Minibinder variants against a Solanum Ty3 capsid-like protein

The target was the Ty3 transposon capsid-like protein domain-containing protein from Solanum.

Target sequence: MLSQAVTNQVGQQRGARQEEADTSRIREFLRMNPPSFSGSSTTEDPKNFIEELKMVFNVMHVTDIVRVELAAYQLKNVARTWFDQWKGSRVEDAPPTSWACFEEAFLGRFFPR

Starting binder sequence: SLEEMTADELEARIRRLMKRVRELEREYARYKEAGDEERARRAFKEMVKTKKEAEKAIREFLRKLHNQ

The two are predicted to dock like this:
């Protein structure tokens, strides 16, 4: 009985913590002074930008919706224009962009082979 | 309109929307496992709509925090 109650509480706490923590995580992310990416400079490293964000997002346990919106918020100038165009080119009833989809598109644009 | 909402109101809205998304994800999984394709389809459509509302609220919340 006690272990069942603890198991249920942990399961509910994990779910509730995720949804209640998202806005707190957004504030925390901004306080960390995360990297920005403009797409205008040859000294910028798009792969490092992505890897730094992934490290932060994994520790914070934010959802895909939040990850994509936070990364987009850190895009400036050329990169911001690219994001707005890329997102606007998707069909109207398509699901929201996953992190994997965003990462693939971003690196395809800014880190060509 | 989201633009008229305060940061605190937006935060509350984001919490409600994300909670609803997780509820819909669980409903979708249950209906798929049960083979109830009609209810699964309805849950998925509502989930997509709710996620898009959350995206808009998060974007506006970020704008409000920037302007503080």
């Amino acid at each position: 009985m006690l272990s069942q109650a603890v198991t249920n509480q942990v399961g509910q706490q994990r779910g509730a913590r995720q949804e209640e923590a998202d806005t707190s995580r957004i504030r925390e992310f901004l306080r960390m002074n995360p990297p920005s990416f403009s797409g205008s400079s040859t000294t910028e490293d798009p792969k490092n930008f992505i890897e730094e964000l992934k490290m932060v997002f994994n520790v914070m346990h934010v959802t895909d919706i939040v990850r994509v919106e936070l990364a987009a918020y850190q895009l400036k100038n050329v990169a911001r224009t690219w994001f707005d165009q890329w997102k606007g080119s998707r069909v109207e009833d398509a699901p929201p962009t996953s992190w994997a989809c965003f990462e693939e598109a971003f690196l395809g644009r800014f880190f060509p082979r | 309109s989201l633009e008229e909402m305060t940061a605190d109101e937006l935060e509350a809205r984001i919490r409600r929307l994300m909670k609803r998304v997780r509820e819909l994800e669980r409903e979708y999984a249950r209906y798929k496992e049960a083979g109830d394709e009609e209810r699964a389809r309805r849950a998925f459509k509502e989930m997509v709509k709710t996620k898009k509302e959350a995206e808009k609220a998060i974007r506006e919340f970020l704008r409000k925090l920037h302007n503080q």

All structures and binding outcomes described here were predicted by computation, and none was measured in an experiment.

The first candidate, F61W, had a negative predicted effect relative to the starting design. F61, on the binder's second helix, lay against target I26 and R27. The tryptophan variant could not be placed reliably, so it was only an inference that the larger ring fitted poorly.

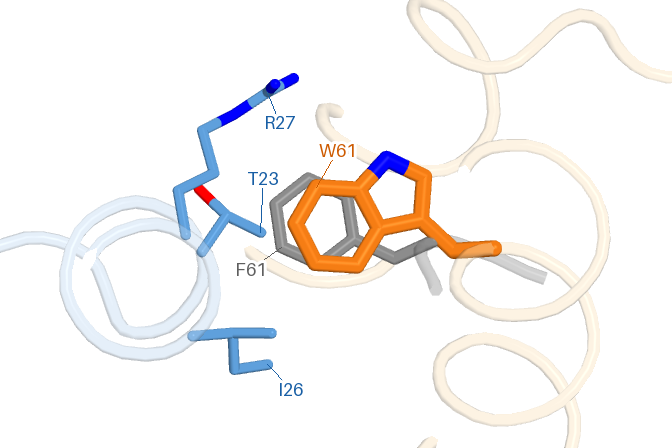
F61W beside target T23, I26 and R27, with the old side chain in gray, the new one in orange and target residues in blue. Only one of the repeated predictions is pictured each time, with dashes for its possible hydrogen bonds; the discussion ignores those that don't recur across predictions.

For L62R, also on helix 2, the predicted effect was strongly negative. The leucine had sat among target I26, L30, L70 and Y73. No dependable binding geometry emerged for the variant, but a charged group would probably be costly in such hydrophobic surroundings.

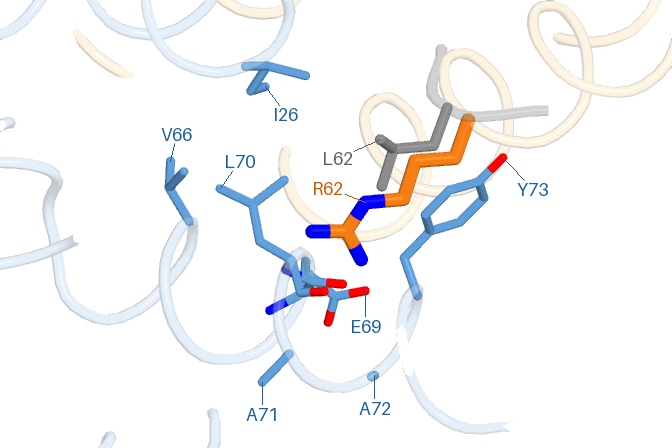
L62R laid onto the earlier design's pose, with target I26, V66, E69, L70 and Y73.

The helix 1 swap R15Y had a strongly positive predicted effect and became the running best. Arginine had rested against target E20, whereas tyrosine only grazed target A21. Binder M18, K52 and F61 gained contacts with target D22, P96 and T23, respectively, while binder K19 and R22 lost interactions with target E19. The tyrosine's own contact explained little, so the benefit may have come from this wider resettling.

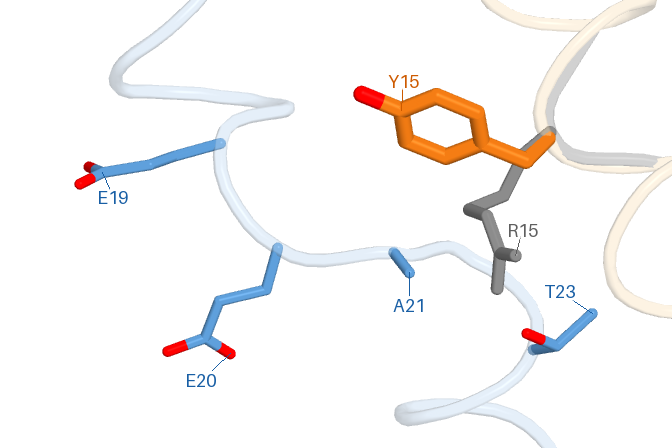
R15Y with target E19, E20, A21 and T23.

On that background, R22M+F61L was strongly negative in the prediction. Binder R22, on helix 1, had by then formed a salt bridge with target D22, and methionine found no lasting partner in its place. Leucine at 61 kept target I26 but lost T23 and R27, which the phenyl ring had reached. Either loss could have mattered.

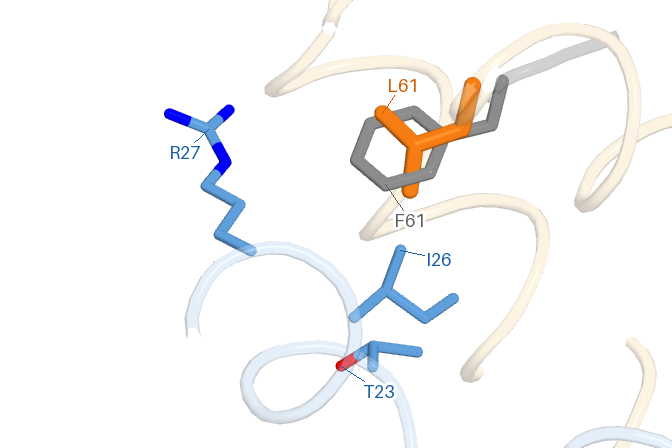
F61L with target T23, I26 and R27.

E55R+H66M changed two helix 2 positions, and its predicted effect was negative. Arginine gave up the glutamate's salt bridge with target K87, lying instead against target I65 and E69 and hydrogen bonding to the backbone of target T97. Methionine touched target L30 and Y73 but lacked the histidine's hydrogen bond to Y73. The new contacts apparently did not make up for the old ones.

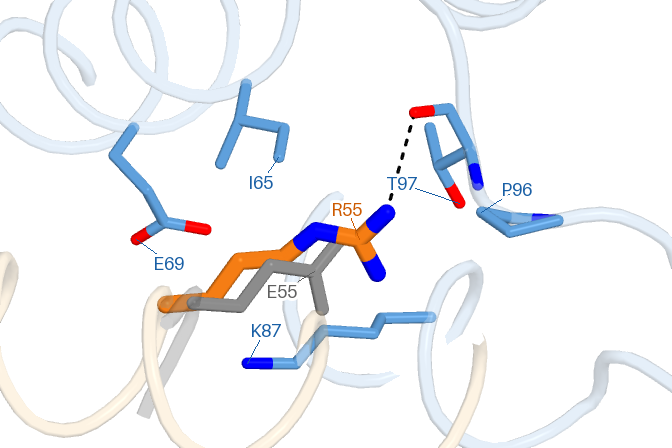
E55R with target I65, E69, K87, P96 and T97.

The predicted effect of M18E+R22M, both on helix 1, was positive, and the pair joined R15Y in the running best. Binder M18 had touched target D22, T63 and I65. Glutamate formed a salt bridge with target R25, hydrogen bonded to both the side chain and backbone of target T63, and touched target V66. Binder M22 leaned on T63 in place of the arginine's bridge to target D22. Elsewhere, binder D8 gained a salt bridge with target R27, and binder I14 moved from target T23 to I26. A carboxylate seemed well suited to the nearby positive charge and hydrogen bond donors, although this candidate did not separate the two swaps.

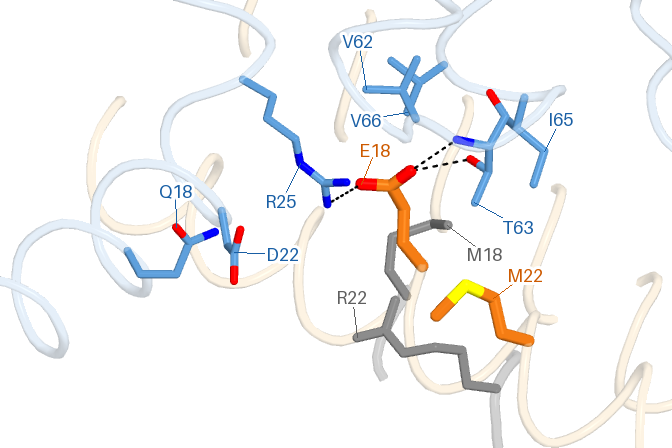
M18E+R22M with target D22, R25, T63, I65 and V66.

K52N+L62M, on helix 2, had a large negative predicted effect. Lysine had hydrogen bonded to the backbone of target E92 and rested on target P96, but the shorter asparagine hardly reached this loop. Methionine added target I26 and L30 to the leucine's contacts with L70 and Y73, while binder E18 lost its bond to the target T63 backbone. The lost hydrogen bonds may have outweighed the extra packing.

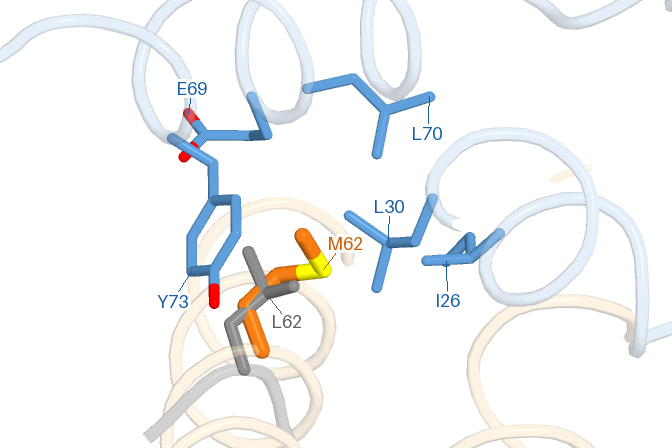
L62M with target I26, L30, E69, L70 and Y73.

With E4G+K51A the predicted effect was positive, and both swaps were carried forward. Position 4, in a binder loop, had no persistent target contact before or after. On helix 2, alanine touched target I65 and P96 just as lysine had. Binder M47 took up contact with P96, while binder V48 and K52 lost theirs with target P95 and P96, respectively. A small nonpolar residue may have suited this hydrophobic spot better than a long charged one, but neither swap was tested alone.

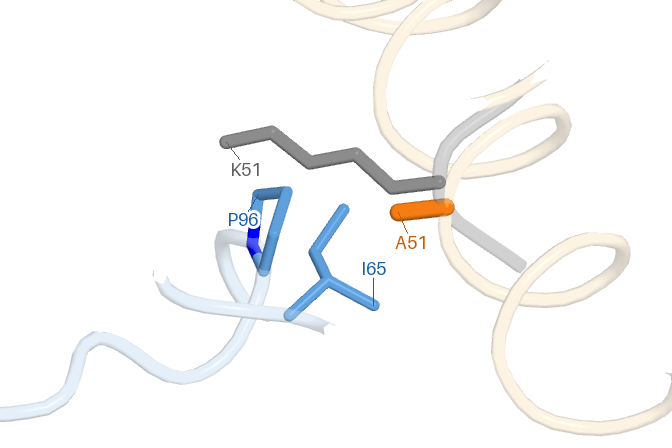
K51A with target I65 and P96.

The candidate I14Y+E55P gave a strongly negative prediction. On helix 1, I14 had contacted target I26, while binder E55 had paired with target K87. The modelled complex was too uncertain to show new contacts. Tyrosine could have crowded the interface, and proline both removes the charge and tends to disrupt a helix.

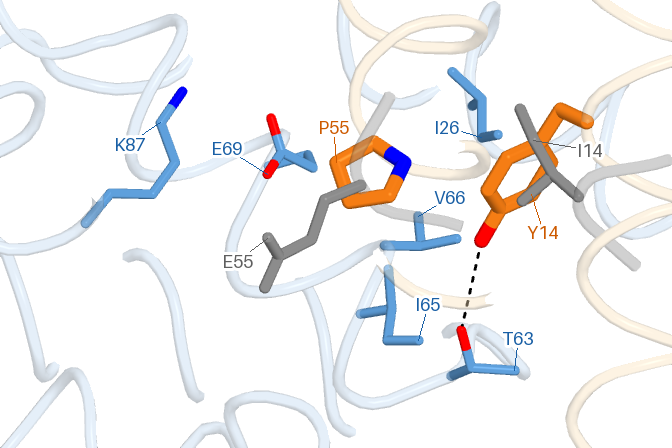
I14Y+E55P with target I26, I65, V66, E69 and K87.

As a single swap, E55N had a strongly negative predicted effect. Asparagine stayed against target E69 but lost the salt bridge to target K87, and binder E11 and Y15 lost contact with target T23. That bridge was apparently worth more than relief from the glutamate's repulsion with E69.

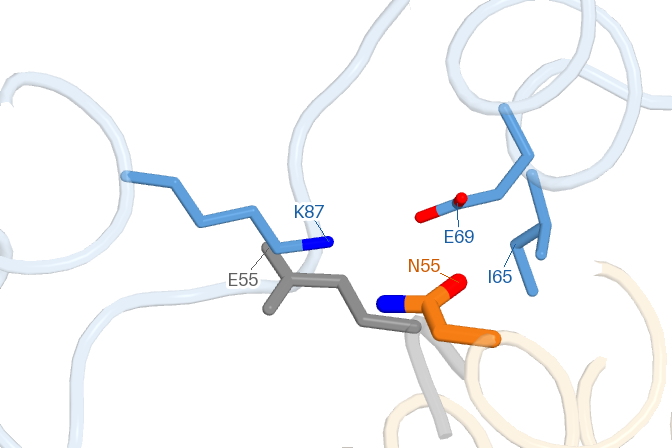
E55N with target I65, E69 and K87.

For A51R+E55Q, the predicted effect was large and negative. Arginine kept target I65 and P96 and added a salt bridge to target D64, while glutamine hydrogen bonded to target E69 but could not form the ion pair with K87. On the other helix, binder E18 lost its links to target R25 and the T63 backbone, and binder M22 left T63. The new polar contacts seemed to come at the expense of more useful ones.

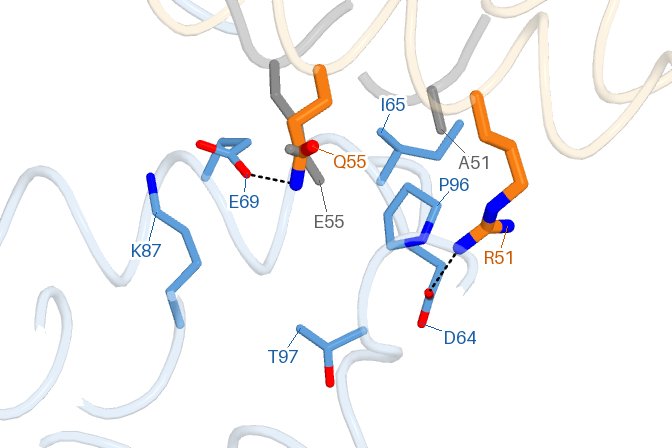
A51R+E55Q with target D64, I65, E69, K87 and P96.

E18M restored the starting residue at that position, with a strongly negative predicted effect. Methionine touched only target I65, the salt bridge to target R25 and hydrogen bonds to target T63 disappeared, and the binder shifted on the target. Since binder M22 was retained, this comparison isolated position 18 and supported the glutamate as an important part of the earlier paired gain.

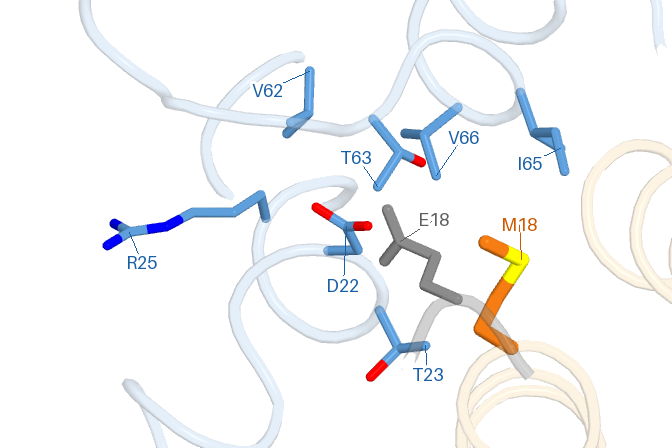
E18M with target D22, R25, T63, I65 and V66.

The prediction for K52Y+F61D was strongly negative. Tyrosine lost the lysine's hydrogen bond to the target E92 backbone and made no stable contact of its own. Aspartate kept target I26 but lost R27, forming no salt bridge despite their opposite charges. This suggested that R27 served binder position 61 as a surface for a ring, though the two swaps' costs could not be separated.

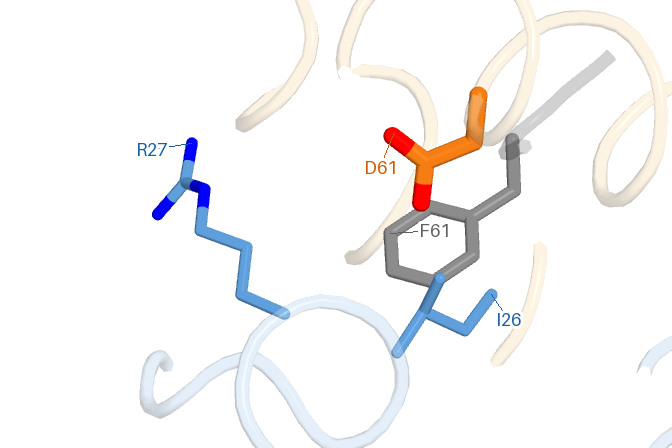
F61D with target I26 and R27.

Tried alone on the running best, E55R had a large negative predicted effect. Arginine still touched target E69, but it put a positive charge beside target K87, where glutamate had made a salt bridge. As with asparagine, the likely cost was the loss of that attraction, here with repulsion added.

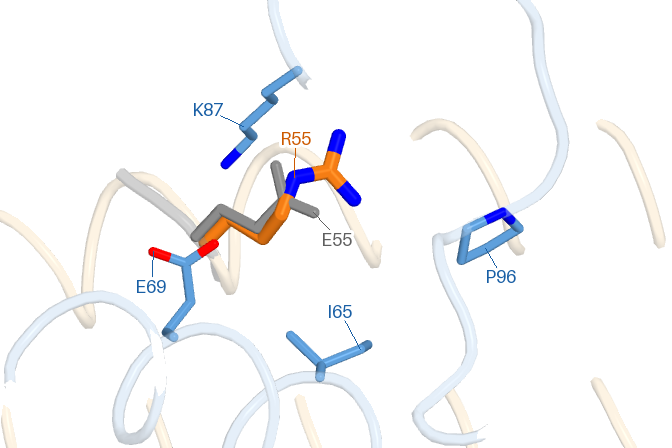
E55R with target I65, E69, K87 and P96.

F44R, on helix 2, was about neutral in the prediction and was not kept. Both side chains rested against target P95. That contact apparently did not need an aromatic ring, perhaps because arginine's aliphatic stretch could serve as well.

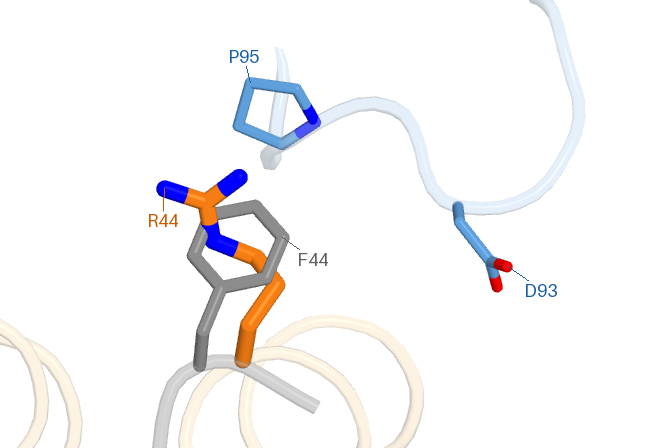
F44R with target D93 and P95.

The predicted effect of L62Y was strongly negative. Tyrosine retained target L70 and Y73 and also reached target I26, but binder R59 and L65 no longer packed against target E69 and R27, respectively. The bulkier ring may have disturbed the seating of its neighbours on the helix.

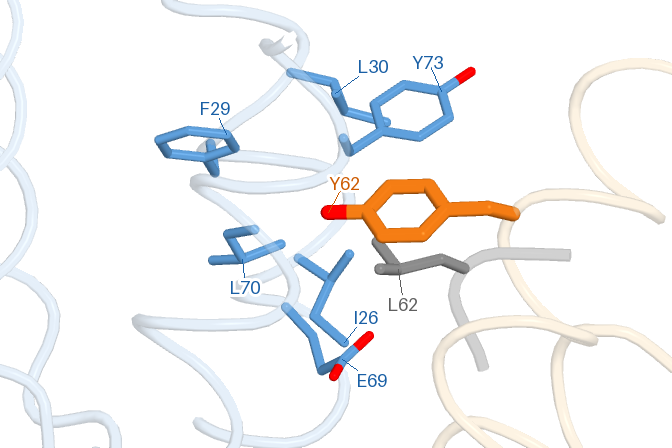
L62Y with target I26, F29, L30, E69, L70 and Y73.

E18L+K52H carried a large negative predicted effect. Leucine, like methionine, contacted only target I65 and could not replace the polar links to target R25 and T63. Histidine merely brushed target E92 and A94, without the lysine's backbone hydrogen bond. Given E18M, losing the glutamate could have been enough, so the histidine's share remained unclear.

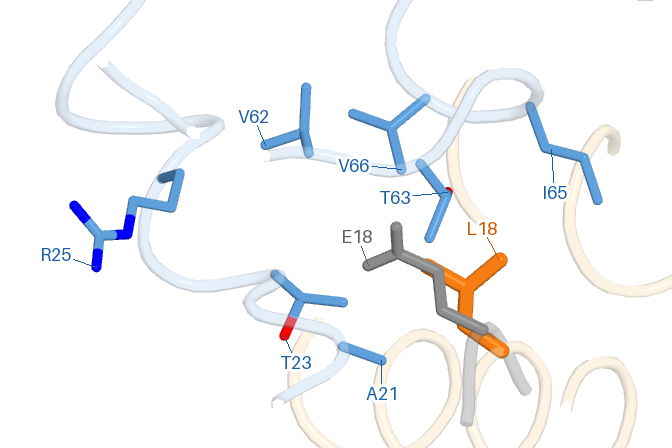
E18L with target R25, V62, T63, I65 and V66.

The best design overall was E4G+R15Y+M18E+R22M+K51A. Its predicted binding ranked far above that of the start, and its interface was modelled with confidence.

Final binder sequence: SLEGMTADELEARIYRLEKRVMELEREYARYKEAGDEERARRAFKEMVKTAKEAEKAIREFLRKLHNQ

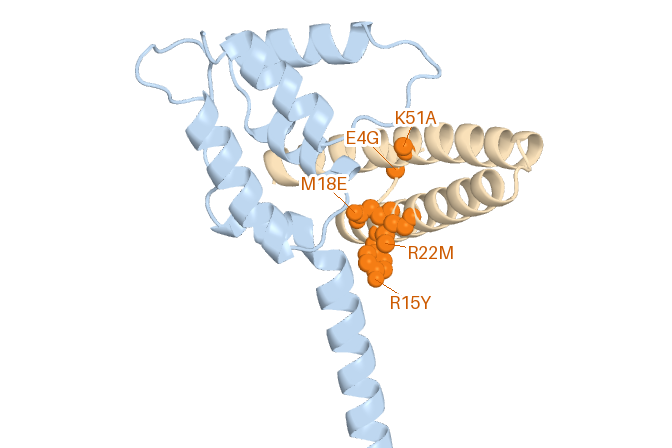
The whole final complex, with the target in pale blue, the binder in pale orange and side chains that differ from the start as orange spheres.

Against this target, the predictions favored two acidic anchors on the binder: E18, engaging target R25 and T63, and E55, pairing with target K87 despite the nearby E69. They also favored hydrophobic side chains of the right size, with binder F61 against target I26 and R27, and binder L62 against target L70 and Y73. Tyrosine was much preferred to arginine at binder position 15, where it finally lay against target D22 and T23. Support for a small A51 by target I65 and P96, for M22 on target T63, and for a long K52 reaching the target E92 backbone came only from paired swaps. Binder position 44 accepted either phenylalanine or arginine.

The predictions argued against hydrophobic residues at binder position 18, neutral or positive residues at 55, charge or extra bulk at 62, and tryptophan at 61. Smaller residues at 61 also fared poorly, though only tested in pairs. Additional contacts brought no predicted advantage in any candidate that gave up an acidic anchor.